Changing a minibinder against a TfoX/Sxy family protein

The target is a TfoX/Sxy family DNA transformation protein from Oceanirhabdus seepicola.

Target sequence: MNNLSKVVNIGKSLEEKLNKVGINSYEELKYLGTNEVIIRLKNEGLEPCLNMSYAIEGAIKGVRWHGLSEGEKKRVREIFERVSQ

Starting binder sequence: SRRRRFRELHRQFDQALRQGQPPQVLRQLAEALVEVAEDPEIRELFDERFGDYDDFAEQAREIA

This is the structural model for those sequences.
Amino acid sequence: MNNLSKVVNIGKSLEEKLNKVGINSYEELKYLGTNEVIIRLKNEGLEPCLNMSYAIEGAIKGVRWHGLSEGEKKRVREIFERVSQ
Amino acid sequence: SRRRRFRELHRQFDQALRQGQPPQVLRQLAEALVEVAEDPEIRELFDERFGDYDDFAEQAREIA
């Protein structure tokens, strides 16, 4: 799937950010995983917040960001905090 | 100012996410963010930190 804005949690704005960091398909997004995606966004100066990080994890899993489990949210928070140091 | 209000709401929402606050609290903060980001200048700030305004607004109404 090459139109990321059709993926759950991803609209045009987030799609543009992902395209800017070299991610142009859902297959690429899933292959890279949330940790690598957040690193790329931060290195590009696109300053993701925690909610955007949940959106990315949910998109990979096919789950709305507010529907992530508490364990999943905890894992994303740990990734986000580590990358934001 | 509207920028100050956005930054405060963003901080409160981020903290509520980190703390696992009840869905009703998350919804109230998310809807407040949606409302303040109706302003085009604030929308630009929102889009820097959040994924997609329309998606966020839709999901905010469905929390709780």

All structures here are models, and the effects on binding are computed estimates that no experiment has tested.

The first step makes F13V and D47E in the starting binder, which is the initial parent. With both present, the hold on the target is predicted to loosen greatly. In the parent, F13 on the first helix rests against target N51, while D47 on the third makes a backbone hydrogen bond with target K17. The variant cannot be placed reliably. Valine may be too short to replace the ring, but the two changes are not separated.

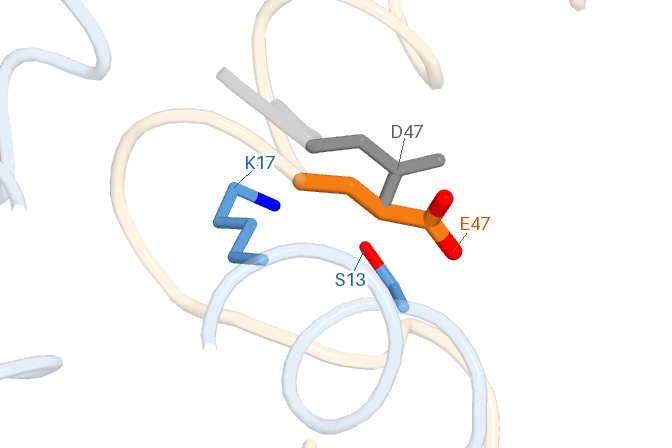
Binder D47E near target S13 and K17, overlaid on the parent's pose, with the old side chain gray, the new one orange and target residues blue. Only one of the repeated predictions is pictured each time, with dashes for its possible hydrogen bonds; the discussion ignores those that don't recur across predictions.

For H10I with Q59S, predicted binding deteriorates sharply relative to the parent. Binder H10 only grazes target C49, whereas Q59, on the fourth helix, hydrogen bonds to target N9 and W65 and lies against R64 and H66. No dependable complex emerges. Serine is polar but probably too short to span these partners.

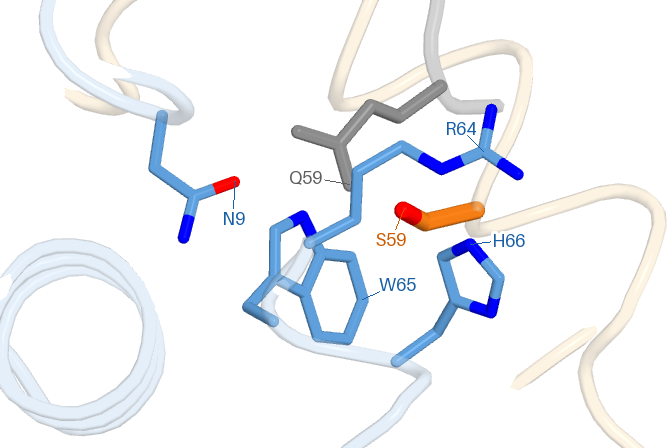
Binder Q59S with target N9, R64, W65 and H66.

When it comes to F13Y, D52E and E62Y together, modeled binding gets much worse. The binding mode becomes uncertain. The changes add a hydroxyl to the ring beside target N51, lengthen the loop residue that hydrogen bonds to the backbone of target K12, and remove the charge that pairs with target R64. Any of these could be responsible.

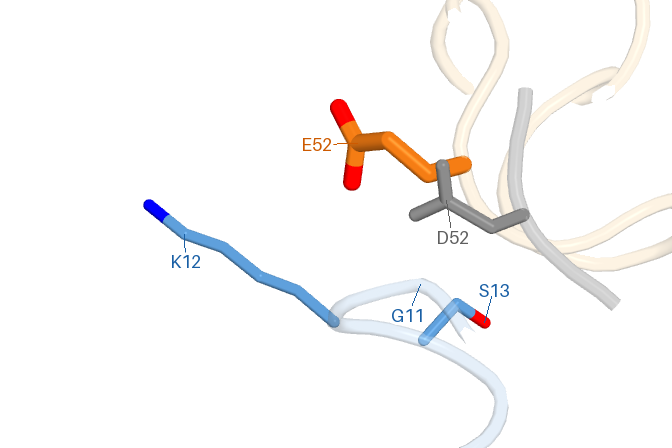
Binder D52E with target G11, K12 and S13.

With G20D and D55E in place, the binder is expected to hold the target more tightly. Binder E55 touches target N9, as the aspartate did. Loop residue G20 had no steady partner, and D20 brings a like charge near target E70. Binder F50 also loses contact with target C49, and Q59 no longer rests against target W65. These contacts do not explain the gain. The variant becomes the parent.

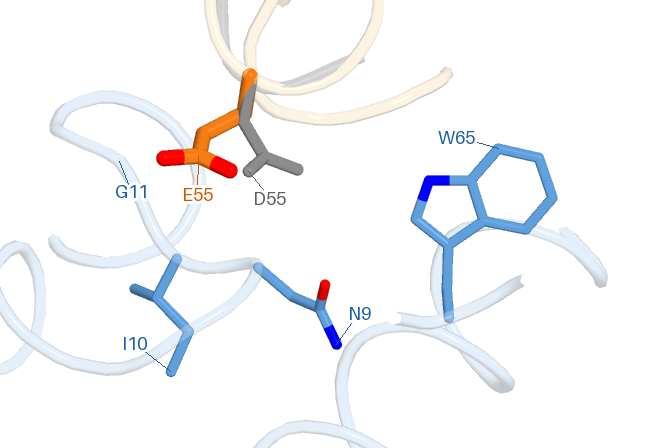
Binder D55E with target N9, I10, G11 and W65.

The next step combines R49E and D52K, and predicted binding falls far below the parent's. Binder position 49 makes only glancing contact before and after. The parent's D52, however, hydrogen bonds to the target backbone from G11 through L14, where a helix begins. Such sites expose backbone NH groups that suit a small carboxylate. Lysine cannot accept those bonds and turns instead to the backbone of target S5, V7 and I10. Losing this helix cap is a plausible cause, though R49E may contribute.

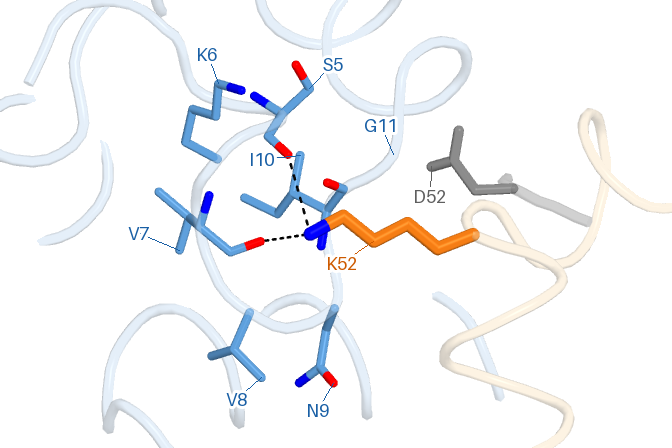
Binder D52K with target residues S5 through G11.

As for F50L alone, modeled binding gets much worse. The parent's F50, on the third helix, lies against target N51, and the leucine variant has no reliable placement. Both side chains are hydrophobic, so the result suggests that the size or flat face of the ring matters, either to the interface or to the binder's own fold.

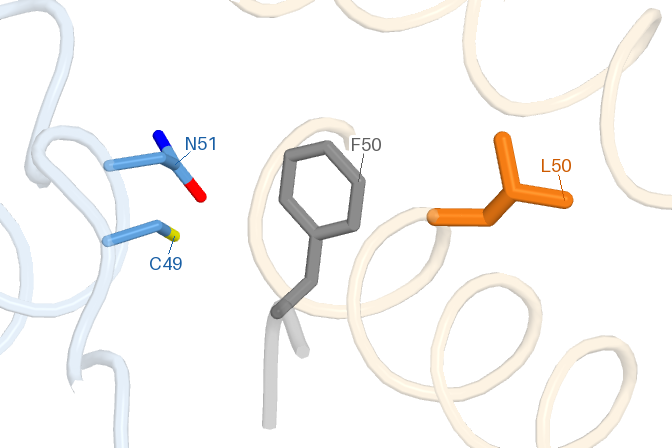
Binder F50L near target C49 and N51, overlaid on the parent's pose.

Given L17W on the first helix, the binder's grip is predicted to weaken greatly. Leucine touches target L50, N51 and Y54. Tryptophan keeps L50 and Y54 and reaches target W65 and K73, but leaves N51. Although some contacts form elsewhere, binder F13 parts from target W65, and binder I63 from target H66. The bulky ring seems to disturb the fit, so a wider reach need not help.

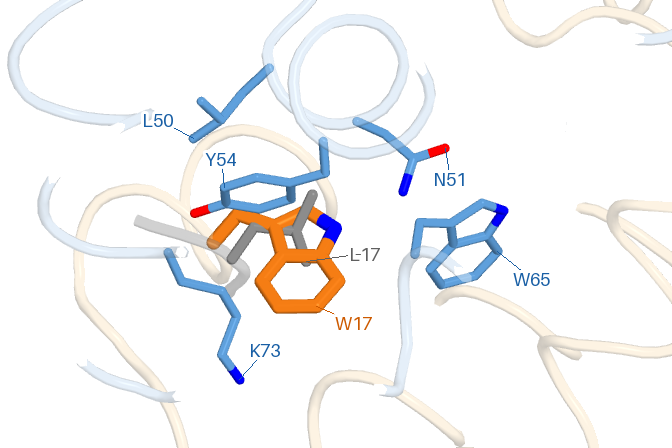
Binder L17W with target L50, N51, Y54, W65 and K73.

For L17Q, predicted binding improves on the parent's. Glutamine gives up target L50 but stays against N51 and Y54. Elsewhere, binder F50 and Q59 regain their close fit with target C49 and W65, respectively, and binder E62 hydrogen bonds to target H66, while F13 loses its W65 contact. A slender amide plausibly suits the polar N51 better than leucine or tryptophan does. This variant is the new parent.

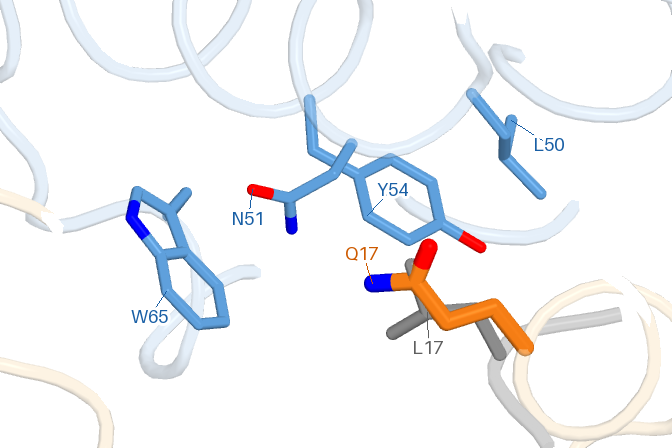
Binder L17Q with target L50, N51, Y54 and W65.

Turning to F13K with I63E, computed binding gets much worse. Binder K13 hydrogen bonds to target N51 where the ring used to rest. Near the binder's C terminus, I63 touches target W65 and H66, but glutamate retains only H66, and the bond from binder E62 to H66 disappears. Both changes trade hydrophobic surface for charge, a cost the new hydrogen bond apparently cannot repay.

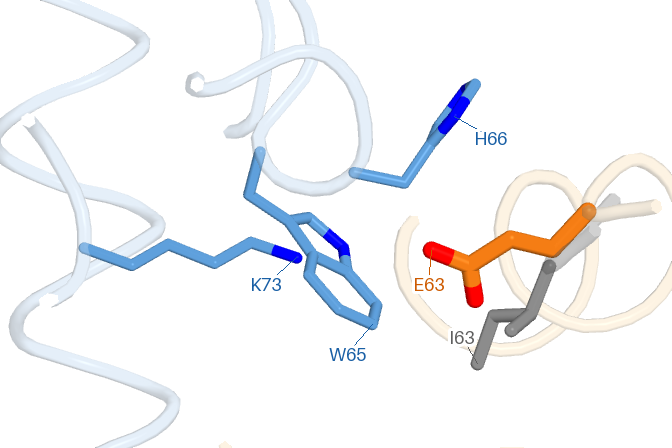
Binder I63E with target W65, H66 and K73.

If R18K, E48K and R49K are all present, the hold is expected to loosen. Binder K18 keeps the salt bridge with target E81 but loses arginine's contact with target F80. Binder K49 forms a salt bridge with target E47 in place of a hydrogen bond to its backbone, and position 48 stays peripheral. Arginine's flat guanidinium group may offer something that charge alone does not, although no change is isolated.

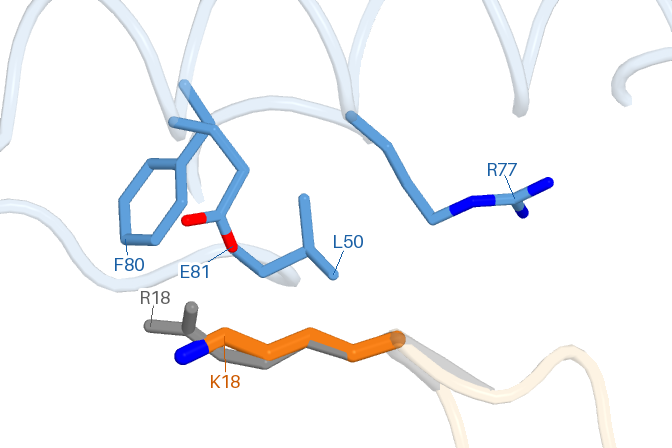
Binder R18K with target L50, R77, F80 and E81.

For R4E, D47E and E48A together, predicted binding improves. Binder position 4 has no steady partner, and position 48 still only brushes the target. Binder E47 keeps the backbone hydrogen bond with target K17 but leaves target S13. Nearby, binder R49 settles against target E47 and forms a backbone-to-backbone hydrogen bond with target C49, while binder E58 loses a salt bridge with target R64. The closer fit of R49 may explain the gain, and all three changes pass into the parent. Since D47E is tolerated here, F13V becomes the likelier cause of the loss in the first step.

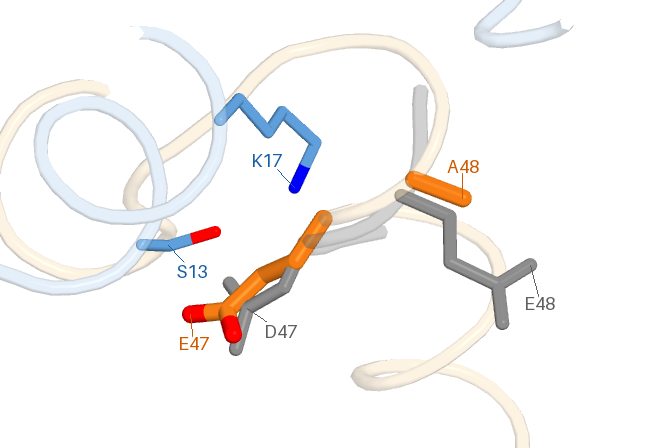
Binder D47E and E48A with target S13 and K17.

In the case of R2D, modeled binding stays about where it was. Neither side chain has a steady target contact at this end of the first helix, which probably explains why reversing the charge matters so little. The parent keeps R2.

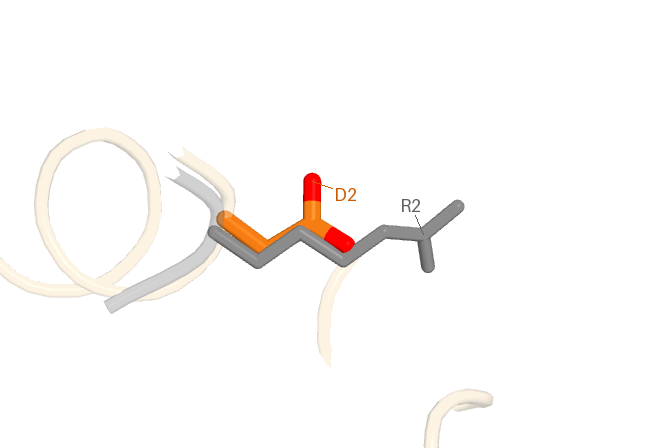
Binder R2D, with no target residue close enough to be drawn.

With F13H and F56W present, the hold is predicted to loosen greatly. Both phenylalanines rest against target N51 in the parent, and F56, on the fourth helix, also meets target W65. The variant has no trustworthy pose. Histidine is more polar and tryptophan is larger, so aromatic character alone appears insufficient at one or both sites.

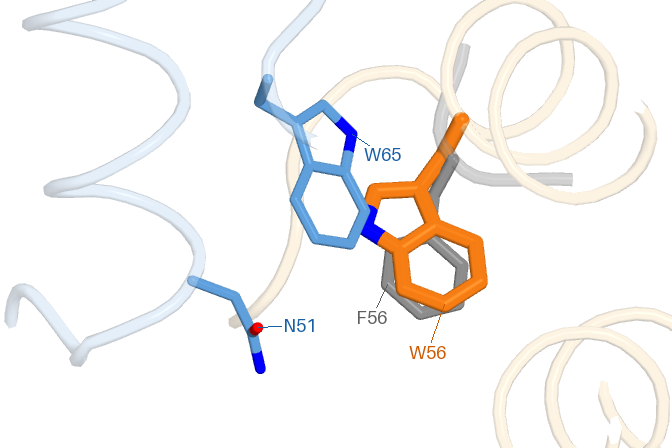
Binder F56W with target N51 and W65.

For Q17L, A48E and R49Y, predicted binding deteriorates sharply. In the present parent, Q17 hydrogen bonds to both the side chain and backbone of target N51. Leucine regains target L50 but cannot make those bonds. Tyrosine loses the links of binder R49 to target E47 and the backbone of C49, and binder E48 takes over the backbone bond with target K17. The lost polar contacts offer a likely explanation, consistent with the earlier benefit of L17Q.

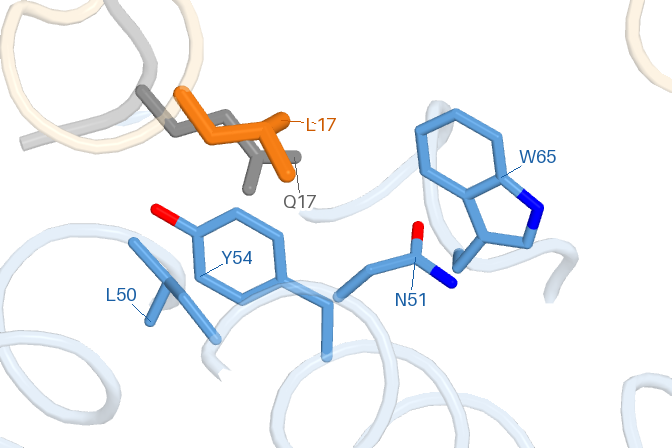
Binder Q17L with target L50, N51, Y54 and W65.

When R18Y, E55D and A60V are combined, computed binding gets much worse. In the parent, R18 lies against target F80, E55 meets target N9, and A60 just reaches target W65. The variant cannot be positioned with confidence. Aspartate at 55 was compatible with the starting complex, so the rigid tyrosine or the bulkier valine seems the more likely obstacle.

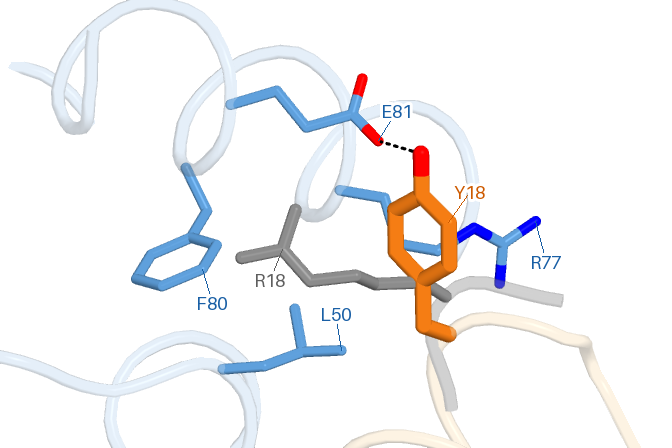
Binder R18Y with target L50, R77, F80 and E81.

Once E58I and Q59E are made, the expected hold is far weaker. Binder E58 has no steady partner in this parent, but Q59 hydrogen bonds to target N9 and to the side chain and backbone of W65. No reliable complex is found. Glutamate matches glutamine in shape but cannot donate a hydrogen bond, which may matter here, though E58I could also contribute.

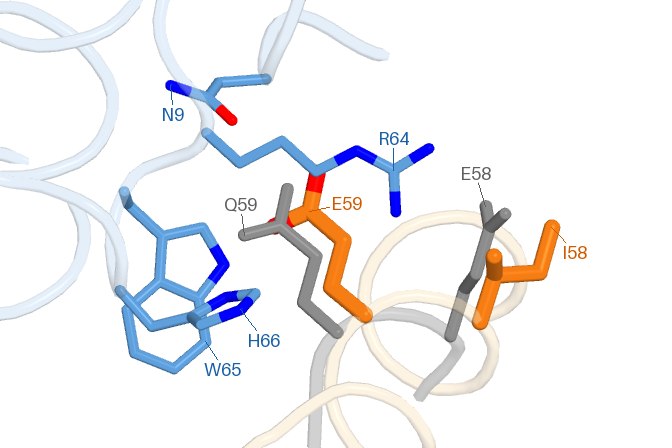
Binder Q59E and E58I with target N9, R64, W65 and H66.

For E55N, Q59L and I63Y, predicted binding declines steeply. The pose again becomes uncertain. These changes shorten the residue touching target N9, remove the amide of binder Q59, and put a large ring where isoleucine meets target W65 and H66. Serine, glutamate and leucine at 59 all accompany large losses, which points to a need for glutamine, although none is tested alone.

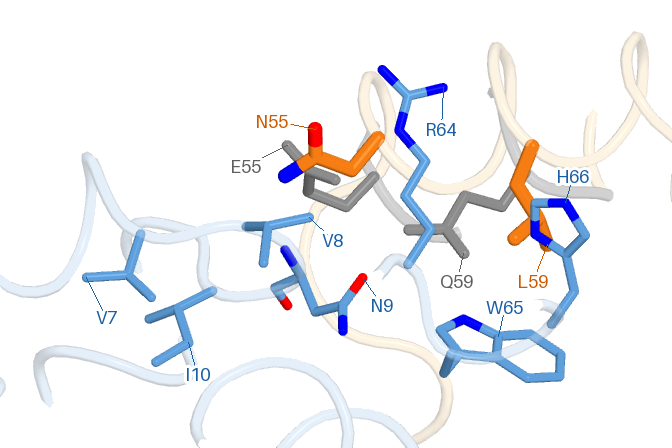
Binder Q59L and E55N with target V7 through I10, R64, W65 and H66.

When it comes to R18D with D52T, modeled binding gets much worse. The variant lacks a credible placement. Aspartate at binder position 18 may be too short to reach target F80 and could be repelled by target E81. Threonine at 52 lacks the carboxylate that binds the target backbone from G11 through L14. Either change could account for the result.

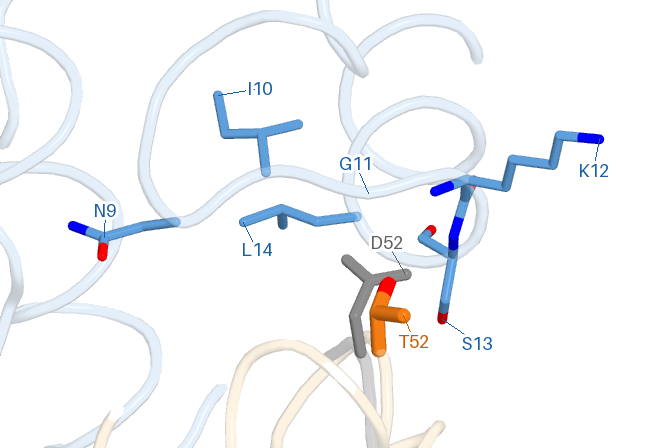
Binder D52T near target N9 through L14, overlaid on the parent's pose.

With I63H alone, the hold is predicted to loosen greatly. Isoleucine lies against the rings of target W65 and H66, and the histidine variant yields no dependable pose. Together with the variants carrying glutamate or tyrosine here, this suggests a preference for a compact, nonpolar side chain.

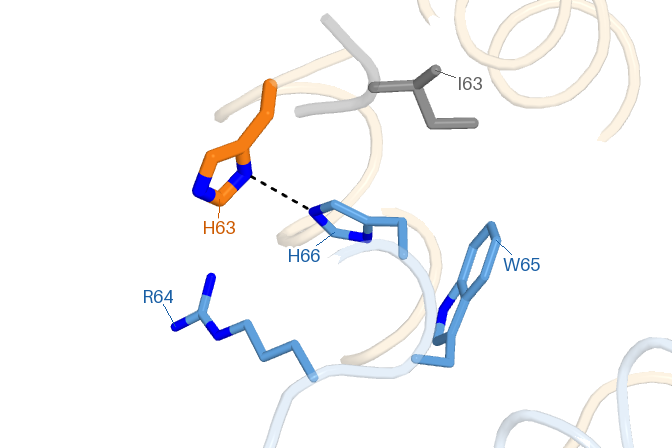
Binder I63H with target R64, W65 and H66.

The best design overall is the parent produced by the R4E, D47E and E48A step, which also carries G20D, D55E and L17Q. Its modeled interface is confident, and it is predicted to bind far better than the starting binder.

Final binder sequence: SRRERFRELHRQFDQAQRQDQPPQVLRQLAEALVEVAEDPEIRELFEARFGDYDEFAEQAREIA

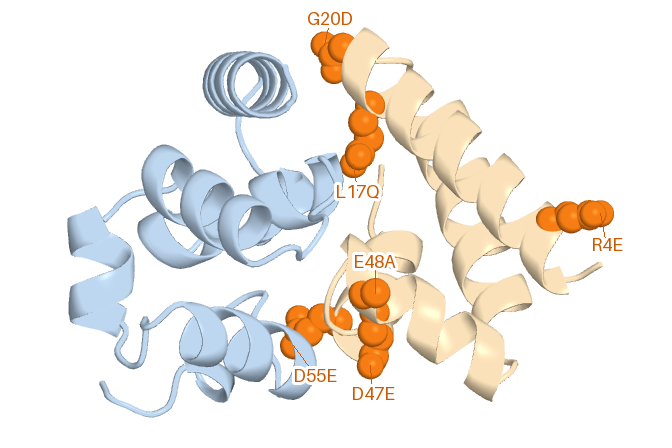
The final complex, with the target pale blue, the binder pale orange and side chains that differ from the start shown as orange spheres.

The predictions favor a binder that surrounds target N51 with phenylalanines at 13, 50 and 56 and a hydrogen-bonding glutamine at 17. They favor a short aspartate at binder position 52, against the target backbone from G11 through L14. Around target W65 and H66, they favor glutamine at 59, also reaching target N9, and isoleucine at 63, with binder E62 pairing with target R64. Binder R18 against target F80, and R49 against target E47 and C49, complete the main contacts.

The clearest changes to avoid, because each is tested alone, are leucine at binder position 50, tryptophan at 17 and histidine at 63. Combined changes also argue, less firmly, against replacing F13, D52, Q59 or either interface arginine. Binder position 2, away from the target, tolerates a charge reversal, but at the interface the models often disfavor even chemically similar replacements.